The target was a Flavobacteriaceae protein annotated as "cAMP-binding proteins-catabolite gene activator and regulatory subunit of cAMP-dependent protein kinases".

Its sequence, possibly a single domain, was: MGDPNFDFFKSKFHVSKDTYKILQSLALKRKLKSGEVLIKQGEKSKKIAFLVSGLMRAYSTLESGKQITKNIFRPISFVGGFSSIIKDKPSHLCYEALVDALVFEVNFDEFSKICNTNIEVSNLYNRILEYVFIMYEKKQLATMALNGTERYLLLKK

Our starting minibinder, 64 residues long, was: SKAAEKAAKDMKKEVKKAQKKADKAFEKFVKKNGDEEEPGAVGDIDPSEEEMDIALGIAFMLLN

Predicted starting complex, target first:
């Protein structure tokens, strides 16, 4: 009897069972309550969260106290300020659960150390980056397509 | 493997349930915060089957 979760994972990624177990041990399962902040604006954070249920947002707070939502995260997605994490800079945004959420949190420095010594993990990271980039690009293109469609419909009579 | 294929099918159903709940929560958030919502925050952008398999692989690893 095999491990169907590992069998599925292996069918998508080239990793050994030992590497798979190491990756599992990096993630901390967290339940976030509605309104709970995962990363505060101005905080140096190495947290990346994999959102599996609930809804989260990234927002900034103006001097007036008004909050401006910059992004919405649905299951399944990666949540975090990748640029700030990679550059080791304070987060520009707060990351907050809008409803009760289930995430798996990873410390990026710990993950990155494993990438440096394990090609299987580095290859997995490349696949994750491809997924994240594709989803960002789809969101950007859909926004542009809607705006273009509005312009076209206004010109079409 | 057939066992892995069944597990993937079951996980896809659970993901779609979570996405439906998230979409309803987003609708409530938009109503509460008025008409001024961020463009591209709409939850209609779904991954392809192939892209979903990447996310599912990670979910299987973490949820086990």
């Amino acid at each position: 009897m095999g491990d169907p979760n590992f069998d599925f994972f292996k069918s998508k990624f080239h990793v050994s069972k030992d590497t798979y177990k190491i990756l599992q041990s990096l993630a901390l399962k967290r339940k976030l309550k509605s309104g709970e902040v995962l990363i505060k604006q101005g905080e140096k954070s190495k947290k990346i969260a994999f959102l599996v249920s609930g809804l989260m947002r990234a927002y900034s707070t103006l001097e007036s106290g008004k909050q401006i939502t910059k992004n919405i995260f649905r299951p399944i997605s990666f949540v975090g300020g990748f640029s700030s994490i990679i550059k080791d800079k304070p987060s520009h945004l707060c990351y907050e659960a809008l409803v009760d959420a289930l995430v798996f949190e990873v410390n990026f420095d710990e993950f990155s150390k494993i990438c440096n010594t394990n090609i299987e993990v580095s290859n997995l990271y490349n696949r994750i980056l491809e997924y994240v980039f594709i989803m960002y690009e789809k969101k950007q293109l859909a926004t542009m397509a809607l705006n273009g469609t509005e312009r076209y419909l206004l010109l079409k009579k | 493997s057939k066992a892995a294929e069944k597990a993937a099918k079951d996980m896809k159903k659970e993901v779609k349930k979570a996405q439906k709940k998230a979409d309803k929560a987003f609708e409530k958030f938009v109503k509460k915060n008025g008409d001024e919502e961020e463009p591209g925050a709409v939850g209609d952008i779904d991954p392809s089957e192939e892209e979903m398999d990447i996310a599912l692989g990670i979910a299987f690893m973490l949820l086990n």

All structures and binding effects described here were inferred by computation, not observed in experiments.

Trial 1 made two changes, G40M and M61Y, and scored far below the starting design, which remained our baseline. In the binder's second helix, M61 had nestled among target F9, Y20, L23 and Q24. Tyrosine kept those neighbours but traded a backbone hydrogen bond to Q24 for a bond to L23's backbone. In the binder's loop, M40 reached target I72, while P47 lost target M135. A rigid ring or the loss of a flexible glycine may have strained the fit.

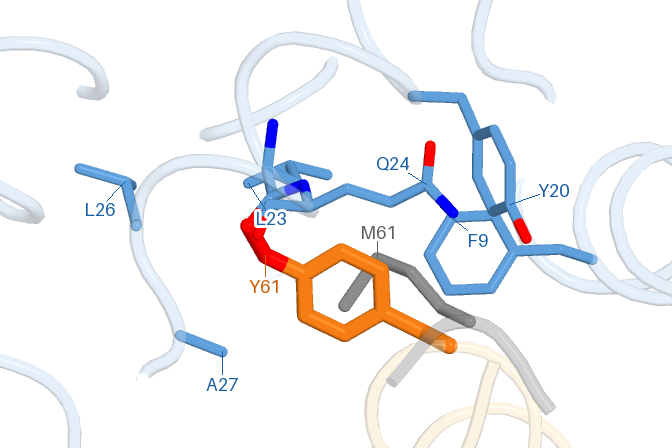
M61Y is shown among target F9, Y20, L23 and Q24, with the old side chain gray, the new one orange and target residues blue. Throughout, dashed lines are the polar contacts of just the one model drawn; the description keeps to bonds found in a majority of the models.

Trial 2, D44F, scored above the baseline. The loop's aspartate had only grazed target R74, whereas phenylalanine lay against target L55, I72, F73 and R74. Since this change came alone, we can credit it, probably for covering a largely hydrophobic patch. It was carried forward.

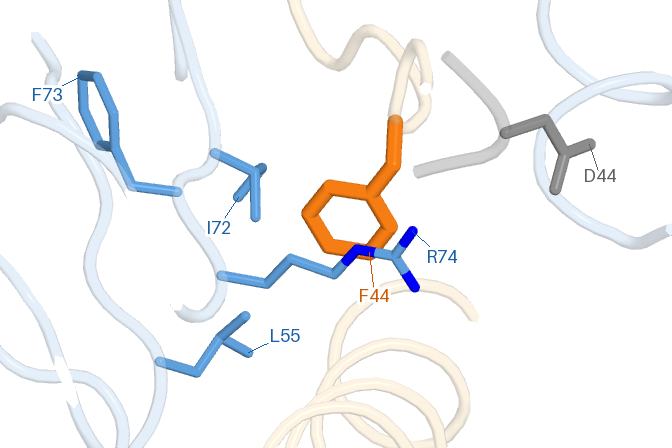
D44F is shown beside target L55, I72, F73 and R74.

With G40Y, F44D and A59I, trial 3 scored about level, so the baseline stood. Restoring aspartate gave up the phenylalanine's packing. Meanwhile the loop's Y40 met target T69 and I72, and I59 in the second helix added target I76 to its contact with F50. Those gains may have offset the missing ring.

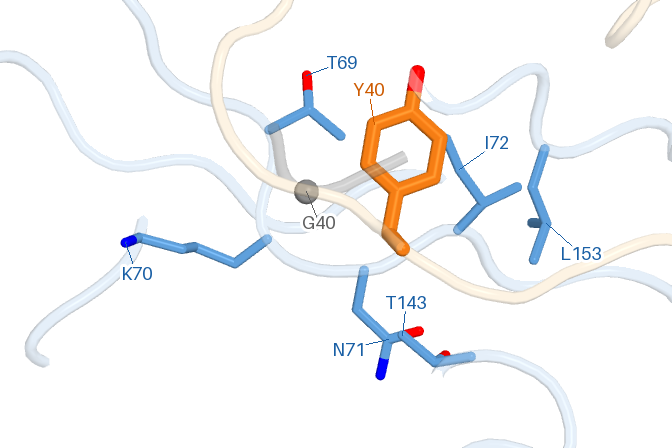
G40Y is shown near target T69, K70, N71 and I72.

Trial 4 paired A22E with G34S and scored below the baseline. In the first helix, position 22 shifted from target R74 to G54 and L55, and the binder's F44 lost its contact with that leucine. Loop position 34 had no lasting contact either way. The likelier cost, then, was a charge placed beside a hydrophobic patch.

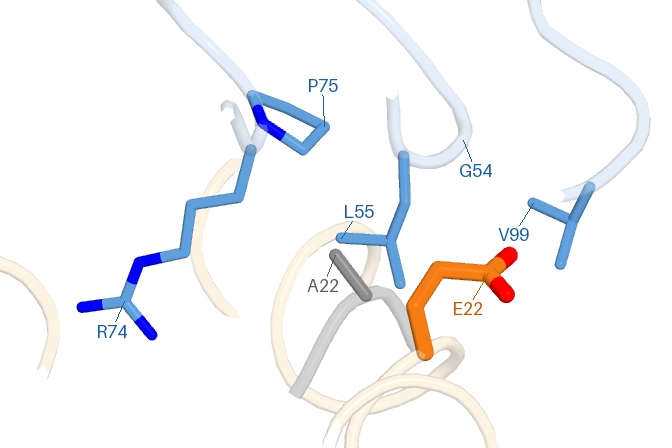
A22E is shown with target G54, L55, R74 and P75.

G43Q and A55L, in trial 5, scored above the baseline, and both were kept. In the second helix, A55 had contacted only target I76; leucine also reached F50, F78 and Y131. Loop position 43 just brushed the target before and after. Filling that aromatic pocket seemed the better explanation, although neither change was tested alone.

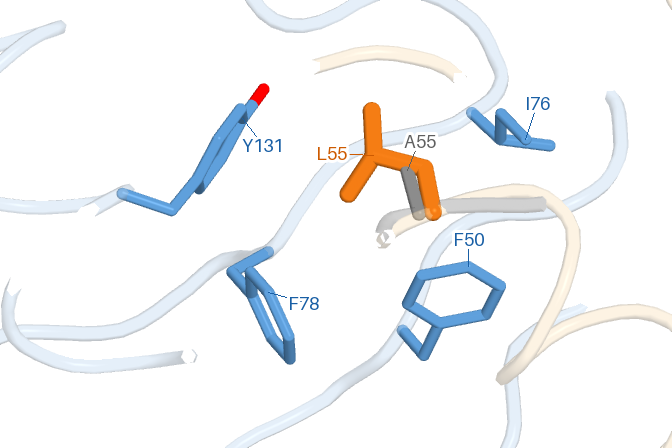
A55L is shown among target F50, I76, F78 and Y131.

Trial 6 combined F44L, D46A and A59L, scored about even with the baseline and was set aside. Leucine at 44 held target I72 and R74 but lost target L55, and alanine at 46 removed the loop's salt bridge to R74. Leucine at 59 extended from target F50 to V52 and I76, perhaps repaying what the loop had surrendered.

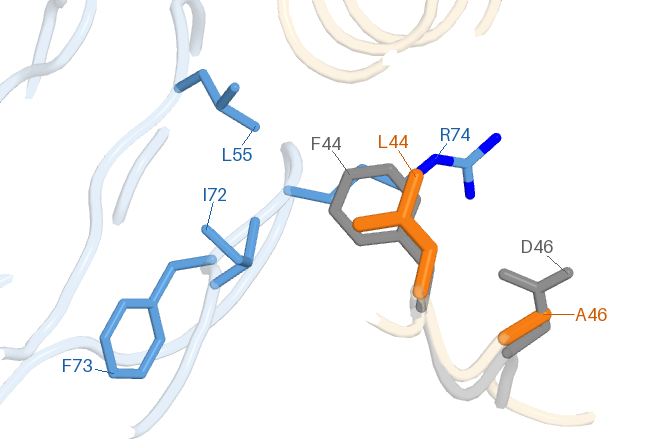
F44L and D46A are shown beside target L55, I72, F73 and R74.

Trial 7 brought L56V and F60L, which scored above the baseline and became part of it. Both smaller side chains in the second helix still rested on target F8, and position 60 retained its packing and backbone hydrogen bond with target N5. Those unchanged contacts didn't explain the gain. Elsewhere, binder A4 picked up target D7 and F8, and binder D53 also reached F8, so the trimming may have let both helices settle around that ring.

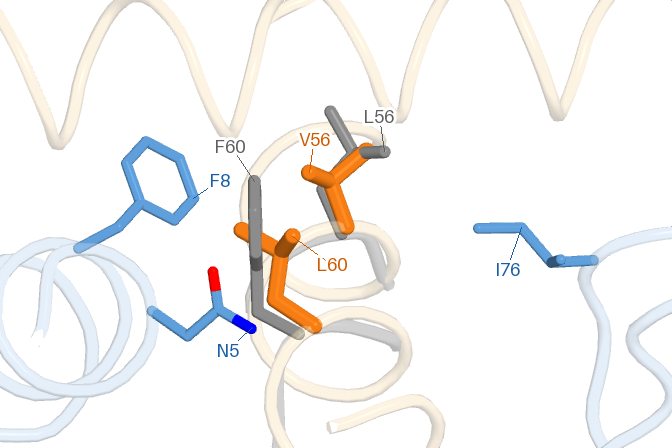
F60L and L56V are shown with target N5, F8 and I76.

For trial 8, the changes were A22M, D23Q and E51Y. They scored on a par with the baseline, which stayed. Two salt bridges disappeared, from binder D23 to target R74 and from binder E51 to target K138. In exchange, M22 leaned on target G54 and L55, and Y51 lay along target E130, Y131 and I134. New packing apparently balanced the lost charge pairs.

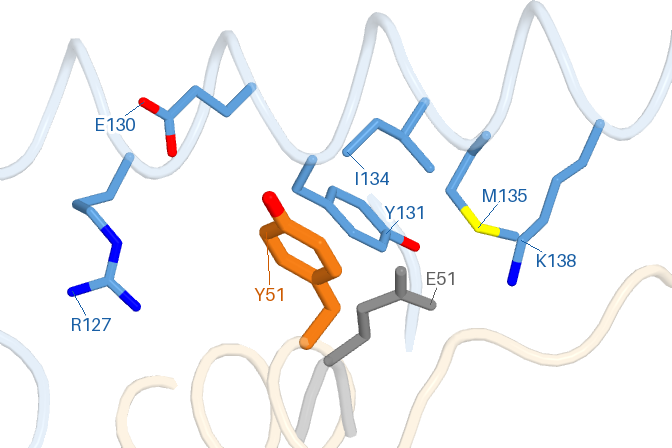
E51Y is shown near target E130, Y131, I134 and K138.

Trial 9, A7W with F44M, scored below the baseline. Tryptophan in the first helix pressed on target P4, which alanine had hardly reached, and methionine kept the ring's partners, target I72 and R74. However, binder G40 lost a backbone hydrogen bond to target K139, and binder L55 lost target F50. A flexible methionine may have covered the patch less well, or the bulky tryptophan may have shifted the binder.

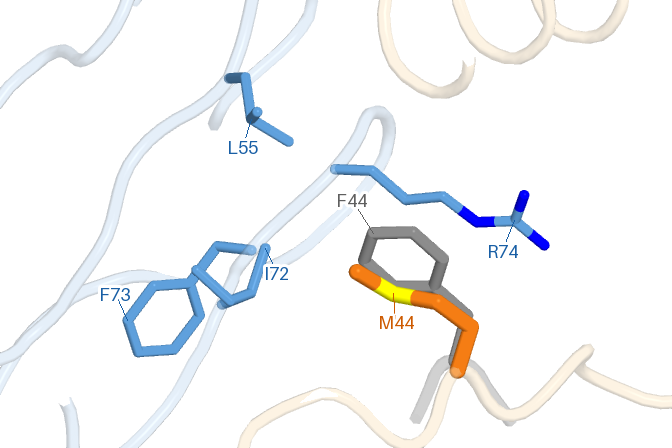
F44M is shown beside target L55, I72, F73 and R74.

In trial 10, I54M alone scored about the same as the baseline and wasn't retained. In the second helix, methionine kept isoleucine's contact with target F13 and added R127 and Y131. Among the losses elsewhere were binder E51's salt bridge to target K138 and G40's hydrogen bond to target K139, which may have cancelled the benefit of longer reach.

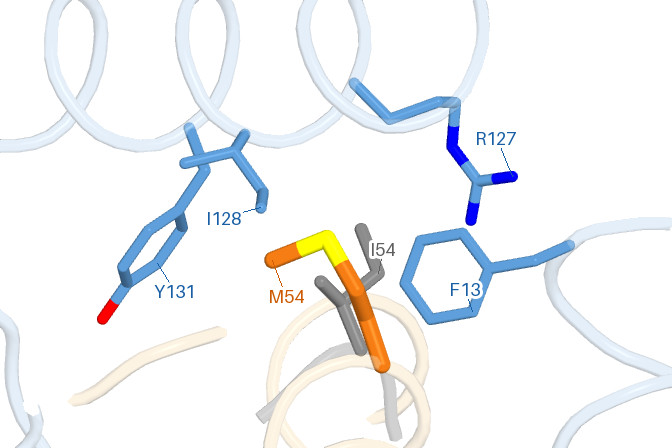
I54M is shown among target F13, R127, I128 and Y131.

A25L and G57V followed in trial 11, scoring below the baseline. Both turned glancing contacts into packing: L25 in the first helix against target V99, and V57 in the second against target F8, F9, K12 and F13. Yet the neighbouring binder I58 lost target F13. Possibly the valine acted as a wedge where glycine had allowed a close approach.

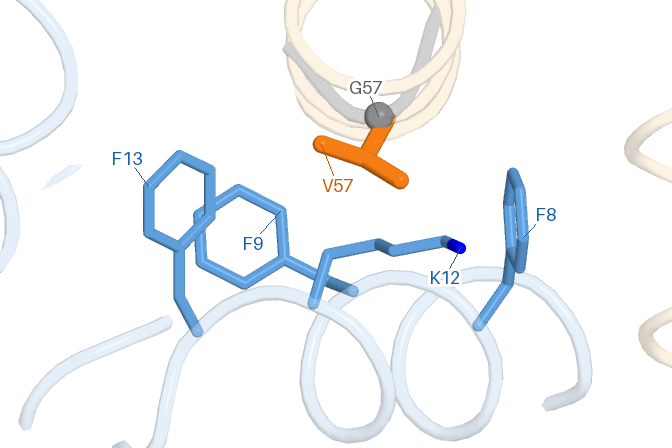
G57V is shown with target F8, F9, K12 and F13.

Trial 12 introduced A25R, E51D and L62Q and scored far below the baseline. No reliable bound arrangement was predicted, so we can reason only from the old contacts. Binder L62 had sat against target F50 and F104, an unpromising place for polar glutamine. Shortening E51 could have broken its salt bridge to target K138, and R25 would have brought charge near target L55 and V99. Any of these could have contributed.

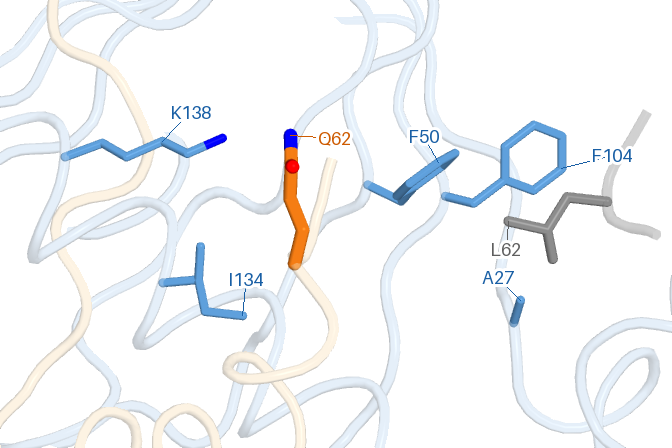
L62Q is shown near target A27, F50 and F104, with the variant overlaid on the baseline's pose.

Trial 13, with F26A, E37V and I54M, scored above the baseline, and all three were carried forward. In the first helix, A26 kept target L55 but released I72, which binder V42 now contacted. The loop's V37 rested on target T69, as glutamate had, and M54 again spanned target F13, R127 and Y131. Because I54M alone had made little difference, the gain probably involved the other changes or the combination; removing the ring may have made room for the loop.

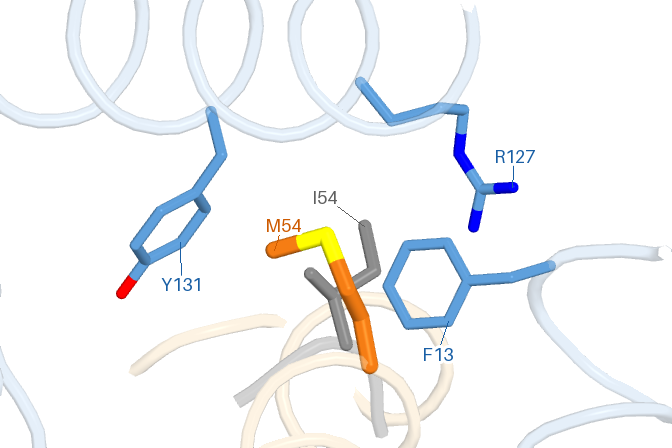
I54M is shown beside target F13, R127 and Y131.

L55M and L62I made up trial 14, which scored level and left the baseline in place. Methionine at 55 added target F50 and F78 to I76 and Y131, while isoleucine at 62 added target A27 to F50 and F104. Both sites seemed to tolerate another hydrophobic side chain of similar size.

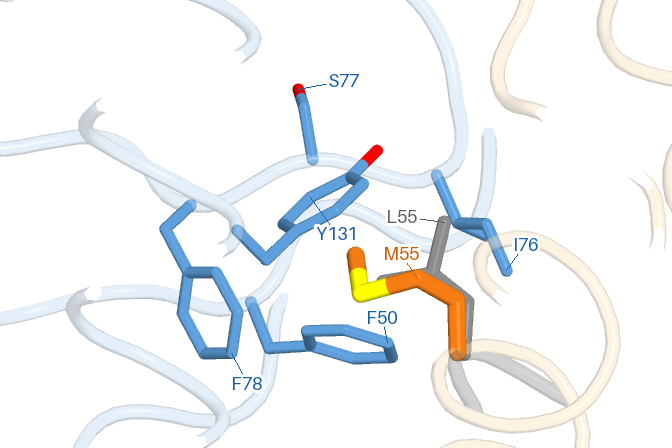
L55M is shown among target F50, I76, F78 and Y131.

Trial 15 put A41D and I45E in the loop and scored below the baseline. A41 had made backbone hydrogen bonds with target I72 and K139; aspartate lost both and bonded to the backbone of target N71 instead. I45 had lain against target M135, K138 and K139, of which glutamate kept only K138, while gaining a backbone hydrogen bond to target R74. The charges plausibly unseated a stretch that relied on backbone pairing and nonpolar contact.

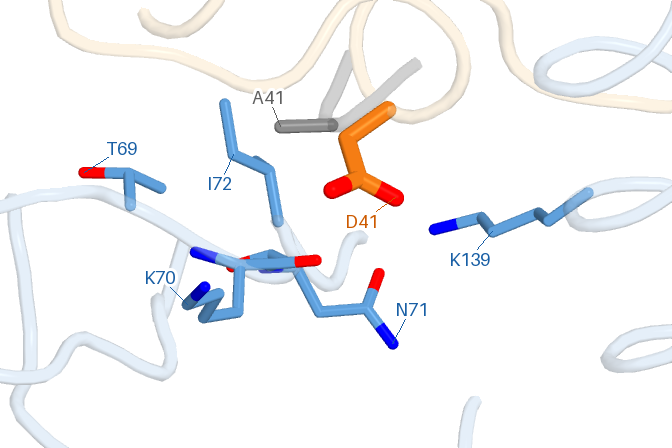
A41D is shown with target K70, N71, I72 and K139.

Trial 16, M61L, scored about even with the baseline and wasn't adopted. Leucine preserved the packing against target F9, Y20, L23 and Q24, along with the backbone hydrogen bond to Q24. That pocket appeared to accept either aliphatic side chain.

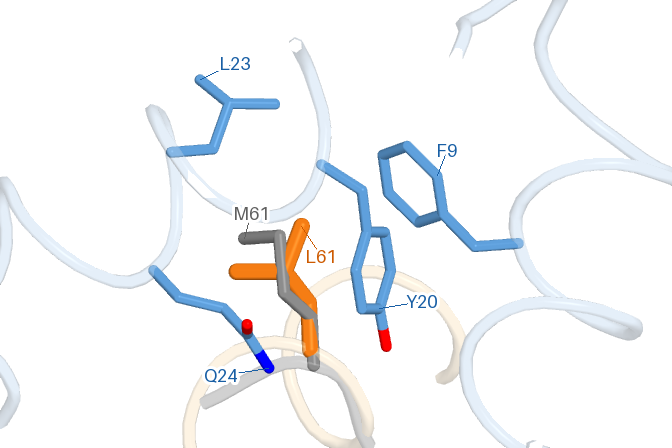
M61L is shown among target F9, Y20, L23 and Q24.

The best design overall was therefore that of trial 13, carrying F26A, E37V, G43Q, D44F, I54M, A55L, L56V and F60L. It scored far above the start, with a confidently predicted interface.

Its sequence was: SKAAEKAAKDMKKEVKKAQKKADKAAEKFVKKNGDEVEPGAVQFIDPSEEEMDMLVGIALMLLN

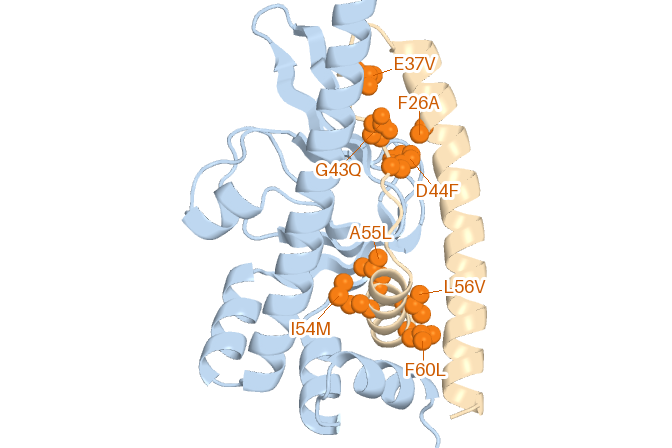
The whole final complex is shown with the target pale blue, the binder pale orange and side chains that differ from the start as orange spheres.

So what did this target want from a binder? The predictions favored a hydrophobic face on the second helix, with aliphatic side chains at 54, 55, 58, 61 and 62 meeting target residues such as F13, Y20, F50, I76, F104 and Y131. Around target F8, they preferred modest sizes: valine at 56, glycine at 57 and leucine at 60, though these were tested only in combinations.

In the loop, the clearest predicted preference was phenylalanine at 44, against target I72 and R74. The favored design also kept a small residue at 41 for backbone pairing, a hydrophobic one at 45 and alanine at 26 in the first helix. Its aspartates at 23 and 46 paired with target R74, although either could be replaced without net cost when packing was added elsewhere.

The predictions argued against added negative charge at 22, 41 and 45, a polar residue at 62, tyrosine at 61 and extra bulk at 57. Each of those came with other changes, so treat them as cautions rather than rules.